# Mutating a nanobody against a plasmid maintenance killer protein

The target was the plasmid maintenance system killer protein of Posidoniimonas corsicana, possibly one domain of it: MEVRHVDSDLEDAERNPEYRGALDRKRLRDFRKVMNVLRQVSNETELLRFRSLNYERLKGKRKHEHSVRTNKQWRLIFEIEKRGGPNNNVLVIKGIEDYH

The starting binder was a 126-residue nanobody: EVQLVESGGGLVQAGDSLRLSCTASGRTSSIFAVAWFRQAPGKEREFVSVIVRVNGKTDYADSVRGRFSISADSAKNTVYLQMNSLKPEDTAVYYCAVKVRISYYGLPDEDEYDHWGQGTQVTVSS

Structure prediction before any mutation:
Amino acid sequence: MEVRHVDSDLEDAERNPEYRGALDRKRLRDFRKVMNVLRQVSNETELLRFRSLNYERLKGKRKHEHSVRTNKQWRLIFEIEKRGGPNNNVLVIKGIEDYH
Amino acid sequence: EVQLVESGGGLVQAGDSLRLSCTASGRTSSIFAVAWFRQAPGKEREFVSVIVRVNGKTDYADSVRGRFSISADSAKNTVYLQMNSLKPEDTAVYYCAVKVRISYYGLPDEDEYDHWGQGTQVTVSS
Repeated sequence: MEVRHVDSDLEDAERNPEYRGALDRKRLRDFRKVMNVLRQVSNETELLRFRSLNYERLKGKRKHEHSVRTNKQWRLIFEIEKRGGPNNNVLVIKGIEDYH
Repeated sequence: EVQLVESGGGLVQAGDSLRLSCTASGRTSSIFAVAWFRQAPGKEREFVSVIVRVNGKTDYADSVRGRFSISADSAKNTVYLQMNSLKPEDTAVYYCAVKVRISYYGLPDEDEYDHWGQGTQVTVSS
């Protein structure tokens, strides 16, 4: 899917091999692995094929937010921007958080 | 969970200084940023200041810039707001809030903050 970053530190984390920012090496590796999957899928429902990602939509005030796990402690939060037509949606990467 | 306790509020005169403290407990390793917000009677809650833990980066609302200073003591899991040259307009309940999402997006946006203290009253008389 097409990806847009709202946070320049996470954009740098995905794209810059010399990244030095908020993510440590372990979280950086896990983040990049998940981002690779997000860019490969055609739509968000394909994320359900990756059981370890535990793709879910958040609830309540956060119902517009979606998550995939980067590991047993951390999850990636994104929104979906509709652009008309199937498979034209954009993933808007919001951040990484502890989900426990 | 992260629990937050504010302290240091009180009644002071215009021109005085006051220092607020915010002490965090629980899953404090999950904290990305700590911010102060304030709410005056009959007004919306507004951003005051923020500090990012990983690099100590700070920011301030324009109304307090140059008068207020935010700092952290990571050994005590405590964030301070030093308030100098206080004005009656600074009268409010001051809230400490924690952002756990690792993202610089929306640092002054209260909707980005996951855990909140109960607040401490600051009253500045003329």

The site on the target included strand residues W74, I77 and K94 to D98, helical residues D9 and R27, and loop residues V6, D7, A22, L23, R62, E65 and H100. The binder approached it mainly through CDR3 and CDR1.

All structures and binding outcomes here came from computation, and none was measured. Numbering runs sequentially along each chain rather than following an antibody scheme, and every mutation is in the binder.

## Step 1: R27N + I102L + Y105E

In CDR1, binder R27 formed a salt bridge with target D98 and lay against target H100. In CDR3, I102 packed against target L23, W74 and I96, and Y105 against target V6. The predicted effect of the three mutations was a far looser hold on the target. No reliable pose emerged. Removing a charge pair, reshaping a hydrophobic contact and putting an acid beside a valine could each have contributed.

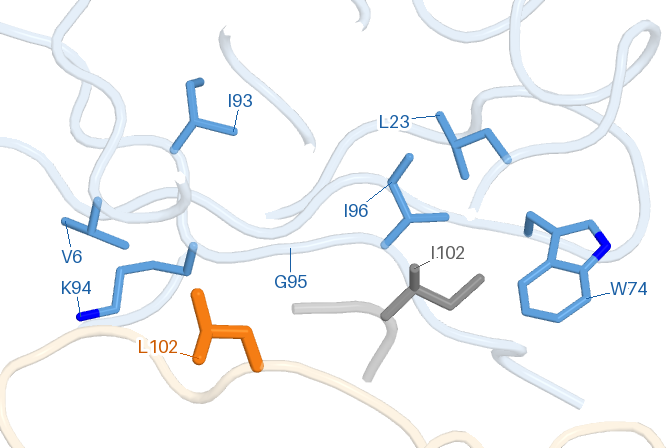
I102L, laid onto the earlier design's pose near target L23, W74 and I96, with the old side chain gray, the new one orange and target residues blue. Only one of the repeated predictions is pictured each time, with dashes for its possible hydrogen bonds; the text follows the consensus of the predictions, so the two can differ.

## Step 2: S29N + Y105V + P108G

Of these binder residues, only Y105 had a steady contact, with target V6. With the mutations applied, predicted binding was enhanced, and this became the best design so far. V105 packed against target V6 and D7, N29 grazed target W74, and G108 made no steady contact. Binder S103 lost its packing on target D7. A compact hydrophobic side chain may have suited position 105, or glycine may have relaxed CDR3, but the contributions could not be separated.

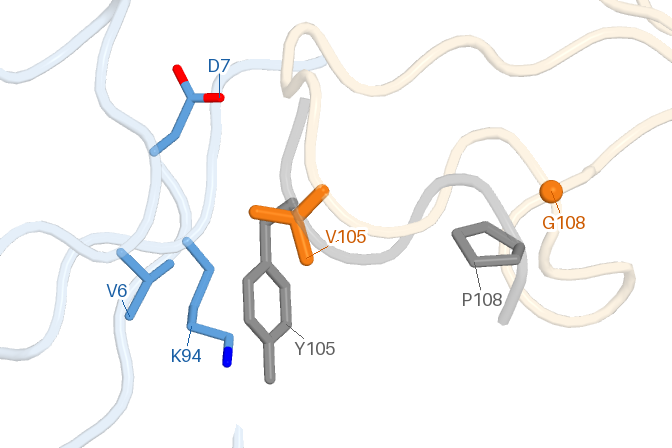
Y105V and P108G with target V6, D7 and K94.

## Step 3: I102T

Binder I102 rested against target L23, W74 and I96 and shared a backbone hydrogen bond with I96. With threonine in place, modelled binding was weaker than for the best design so far. T102 kept its contacts with I96 and added hydrogen bonds to that residue's backbone and to target R27, but no longer packed against L23 or W74. The new polar contacts apparently did not repay the loss of hydrophobic burial.

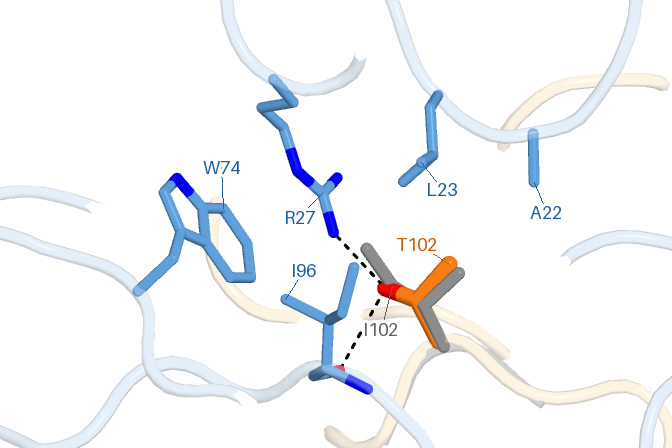
I102T among target L23, R27, W74 and I96.

## Step 4: R27H + Y104R

Binder R27 paired with target D98, while Y104 packed against target D9 and hydrogen-bonded through its backbone to target D7. Computed binding deteriorated sharply after these mutations, and the complex could not be modelled with confidence. Histidine, shorter than arginine and mostly uncharged, was probably a poor partner for D98, although the loss of the tyrosine may have mattered as much.

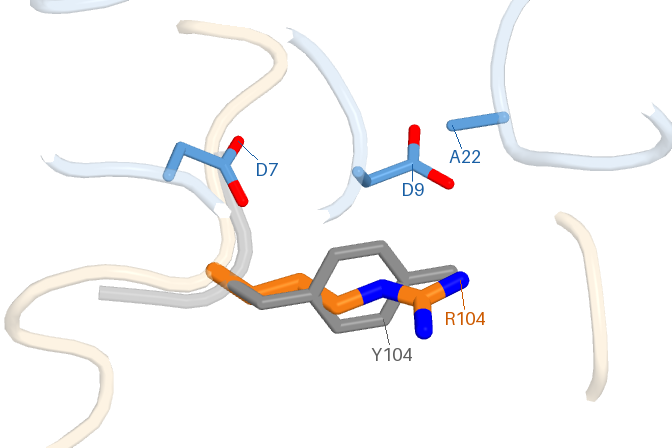
Y104R near target D7, D9 and A22.

## Step 5: V100F + Y104S + V105E

Binder V100 only brushed target I96 and E97, Y104 met target D7 and D9, and V105 covered target V6 and D7. The prediction was that these mutations greatly weakened binding. No dependable pose was found. Plausible causes included crowding by phenylalanine, loss of the tyrosine ring and repulsion between the new glutamate and target D7.

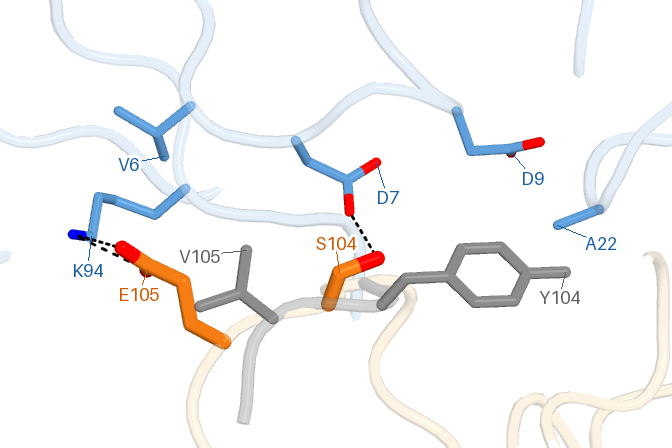
Y104S and V105E near target V6, D7 and D9.

## Step 6: R27S

This mutation replaced only the binder arginine that contacted target D98 and H100. Its computed effect was a much looser hold, with no trustworthy pose. Serine has neither the charge to pair with an aspartate nor the length to lie along a histidine, so the arginine probably served as an anchor. Its loss could also have accounted for steps 1 and 4.

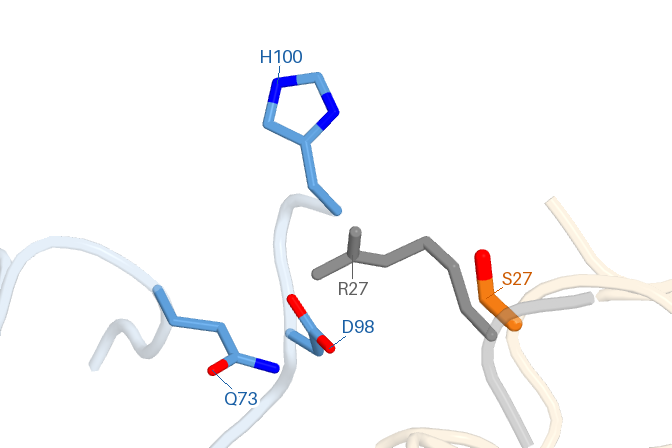
R27S near target Q73, D98 and H100.

## Step 7: F32Y + S103T + V105Q

Binder F32 lightly touched target A22, S103 grazed target D7 and K94, and V105 packed against target V6 and D7. With the three mutations applied, predicted binding was greatly reduced, and the binder's placement became uncertain. Positions 32 and 105 grew more polar beside nonpolar target residues, and position 103 gained a branch that may have constrained the loop. No single cause was isolated.

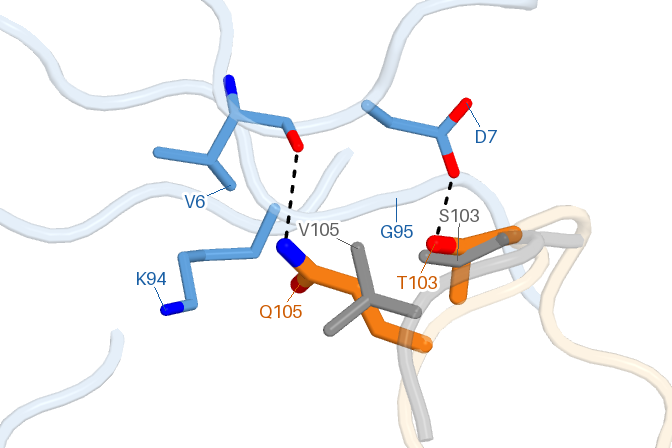
V105Q and S103T near target V6, D7 and K94.

## Step 8: Y104R

Binder Y104, which contacted target D7 and D9, was now mutated alone. With arginine in place, modelled binding was far weaker than for the best design so far, and no credible pose remained. A positive charge might seem a natural match for two aspartates, but the result suggested that the tyrosine's shape mattered more than charge pairing here.

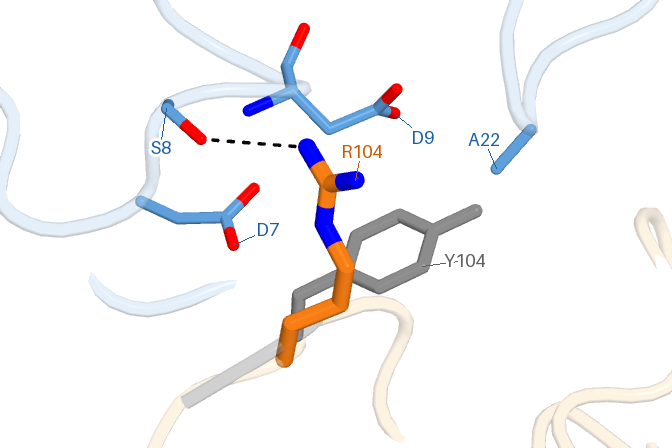
Y104R beside target D7, S8, D9 and A22.

## Step 9: Y104H

Here another ring replaced the binder tyrosine that lay against target D9. Predicted binding deteriorated severely, without a convincing pose. Histidine is flat and aromatic but smaller and more polar than tyrosine, so it probably could not supply the same packing surface.

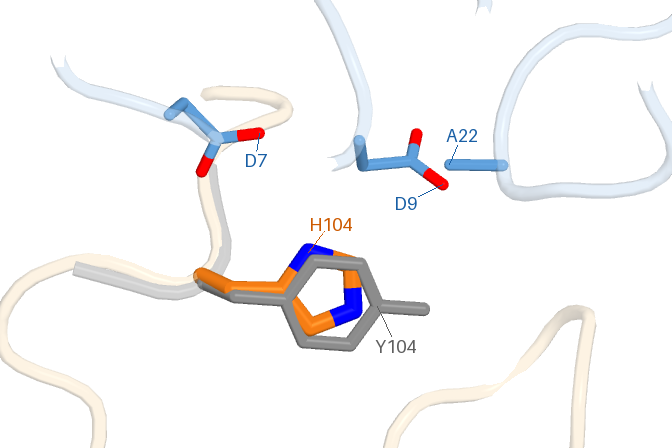
Y104H beside target D7, D9 and A22.

## Step 10: R27W + R101F + Y104F

Binder R27 paired with target D98, and Y104 packed against target D9. Binder R101 formed salt bridges with target E65 and E97 and lay along K94 and G95, close to the like charge of target R62. The mutations were expected to weaken binding drastically, and the complex had no reliable arrangement. Aromatic rings could not replace the arginines' salt bridges, which was a likely cause. Whether position 104 needed its hydroxyl remained open.

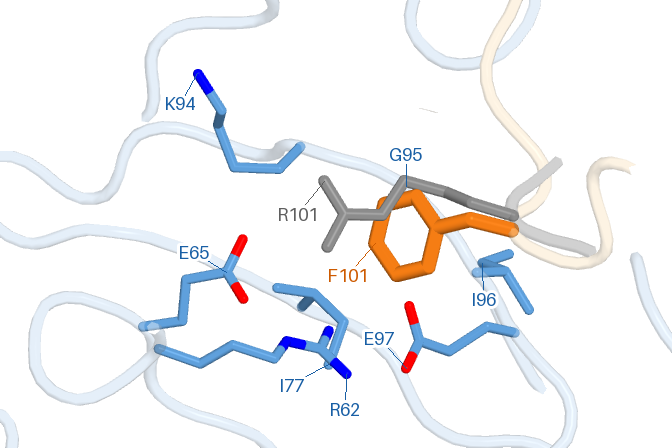
R101F, laid onto the earlier design's pose, near target R62, E65, K94 and E97.

## Step 11: N29E + S103G

Both binder residues made only glancing contacts, N29 with target W74 and S103 with target D7 and K94. The modelled effect of mutating them was a far looser hold, with no secure pose. Such slight contacts did not explain the loss. Glycine may have made CDR3 too flexible, or glutamate may have been unwelcome near an acidic site.

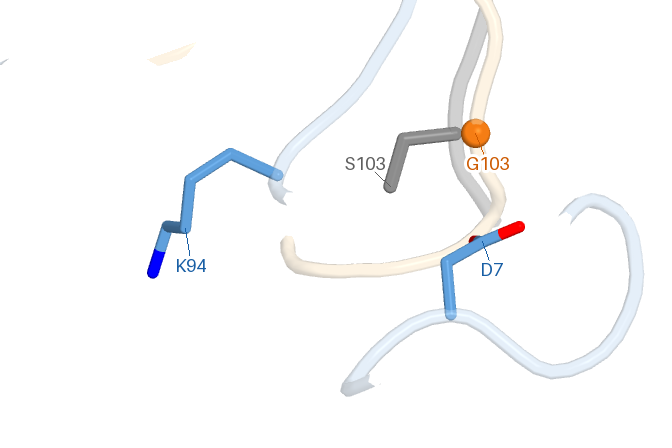
S103G near target D7 and K94.

## Step 12: S103N

Binder S103, still only just in contact with target D7 and K94, was mutated alone. With asparagine in place, predicted binding was enhanced, and the variant became the best design so far. N103 packed against D7 and hydrogen-bonded to the backbone of K94, restoring contacts that serine had made in the starting design. The longer polar side chain probably spanned this gap more easily.

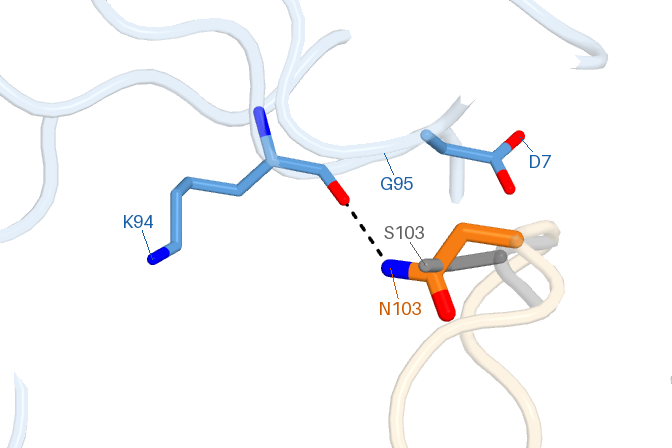
S103N with target D7, K94 and G95.

## Step 13: V54P + R101H + Y104M

In CDR2, binder V54 packed against target A22. Binder R101 paired with target E65 and E97, and Y104 met target D7 and D9. With these mutations, computed binding was much weaker than for the best design so far, and no pose was well supported. Histidine was unlikely to sustain the salt bridges, methionine lacked a ring, and proline may have distorted CDR2.

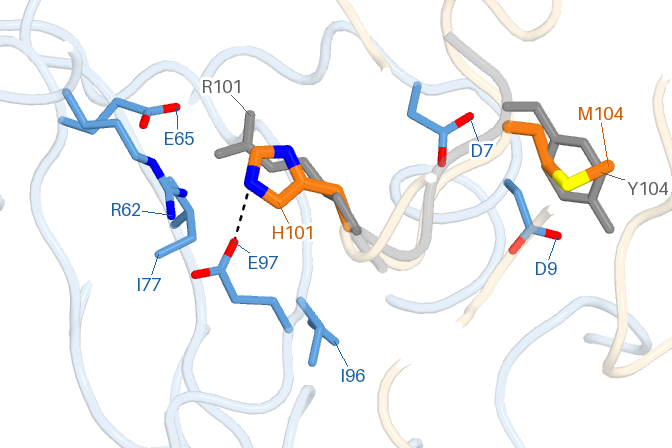
R101H and Y104M near target D7, D9, E65 and E97.

## Step 14: F32M

Binder F32 made only a light contact with target A22. Modelled binding deteriorated greatly after its replacement by methionine. M32 had no steady contact with the target, but so small a change at the interface hardly explained the outcome. The phenylalanine may instead have supported the binder's own loops.

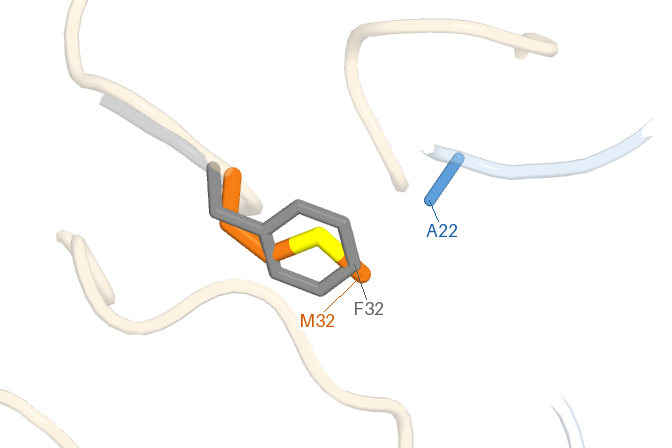
F32M near target A22.

## Step 15: S30I + Y104V

Binder S30 sat against target D98, and Y104 against target D9. The prediction was that the pair weakened binding greatly, and it gave no dependable pose. Isoleucine put hydrophobic bulk beside a charged residue, while valine was probably too short to stand in for the tyrosine.

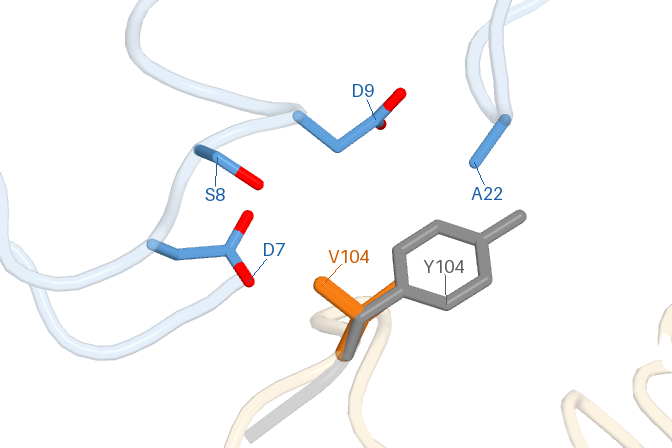
Y104V near target D7, S8, D9 and A22.

## Step 16: S30G + Y104N

The same binder residues, which packed against target D98 and D9 respectively, now became glycine and asparagine. The predicted hold on the target was far looser. G30 merely brushed target W74 and D98, and N104 kept the backbone hydrogen bond to target D7 but lost the packing on D9. That bond was apparently not enough without the side-chain contacts, though the two mutations could not be judged separately.

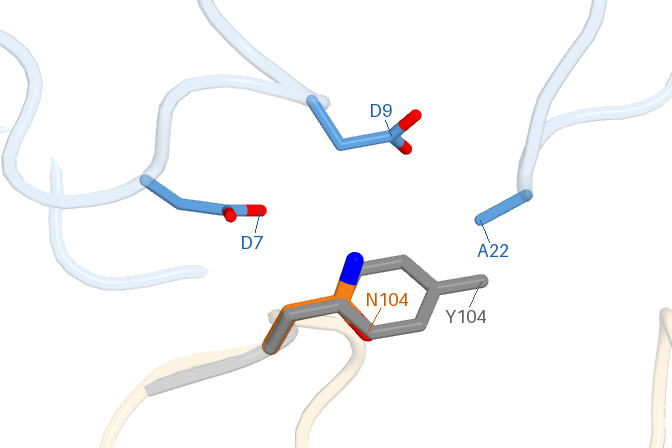
Y104N beside target D7, D9 and A22.

## Step 17: N55D + V100G

Binder N55, in CDR2, had no steady target contact, and V100 only skimmed target I96 and E97. With both mutations applied, computed binding was enhanced, making this the best design so far. Neither position changed its contacts, but binder Y104 now also packed against target A22. Glycine may have let CDR3 settle more closely, although an indirect effect of D55 was also possible.

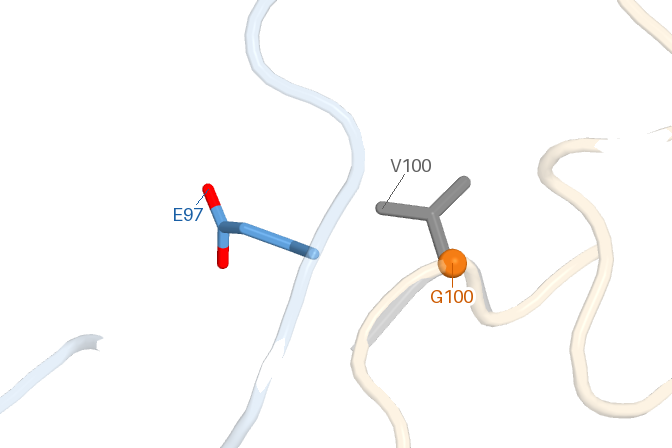
V100G near target E97.

## The final design

The best design overall carried S29N + N55D + V100G + S103N + Y105V + P108G, from steps 2, 12 and 17: EVQLVESGGGLVQAGDSLRLSCTASGRTNSIFAVAWFRQAPGKEREFVSVIVRVDGKTDYADSVRGRFSISADSAKNTVYLQMNSLKPEDTAVYYCAVKGRINYVGLGDEDEYDHWGQGTQVTVSS

It was predicted to bind far better than the starting design, and its interface was modelled with confidence.

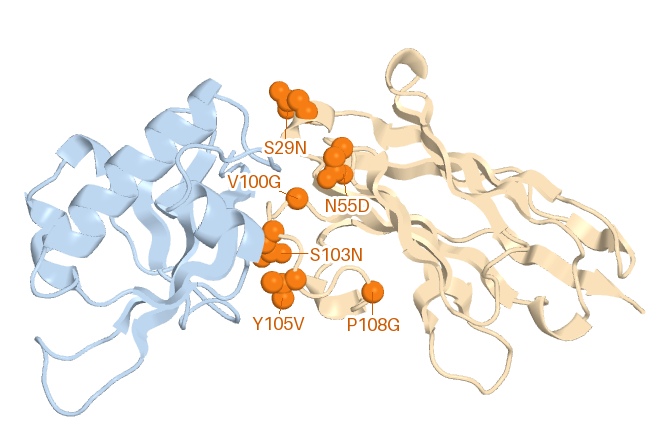
The whole final complex, with the target pale blue, the binder pale orange and side chains that differ from the start as orange spheres.

## What this target wants from a binder

The predictions favored an interface carried by binder positions 27 and 101 to 105. Arginine suited position 27, against target D98 and H100. It also suited position 101, against target E65 and E97, although R101 was never mutated alone. Position 102 favored isoleucine, hydrophobic enough to pack against target L23, W74 and I96 while its backbone paired with I96. Position 103 favored asparagine, reaching target D7 and the K94 backbone. At position 104, against target D9 and A22, no variant lacking tyrosine fared well.

The predictions also favored keeping binder F32 despite its slight contact. Valine at 105, beside target V6, and glycines at 100 and 108 appeared in improved designs, but only alongside other mutations. The changes to avoid were removing either arginine, replacing Y104 or F32, and trading hydrophobic packing at 102 for hydrogen bonds. On weaker evidence, so was placing glutamate or glutamine at 105.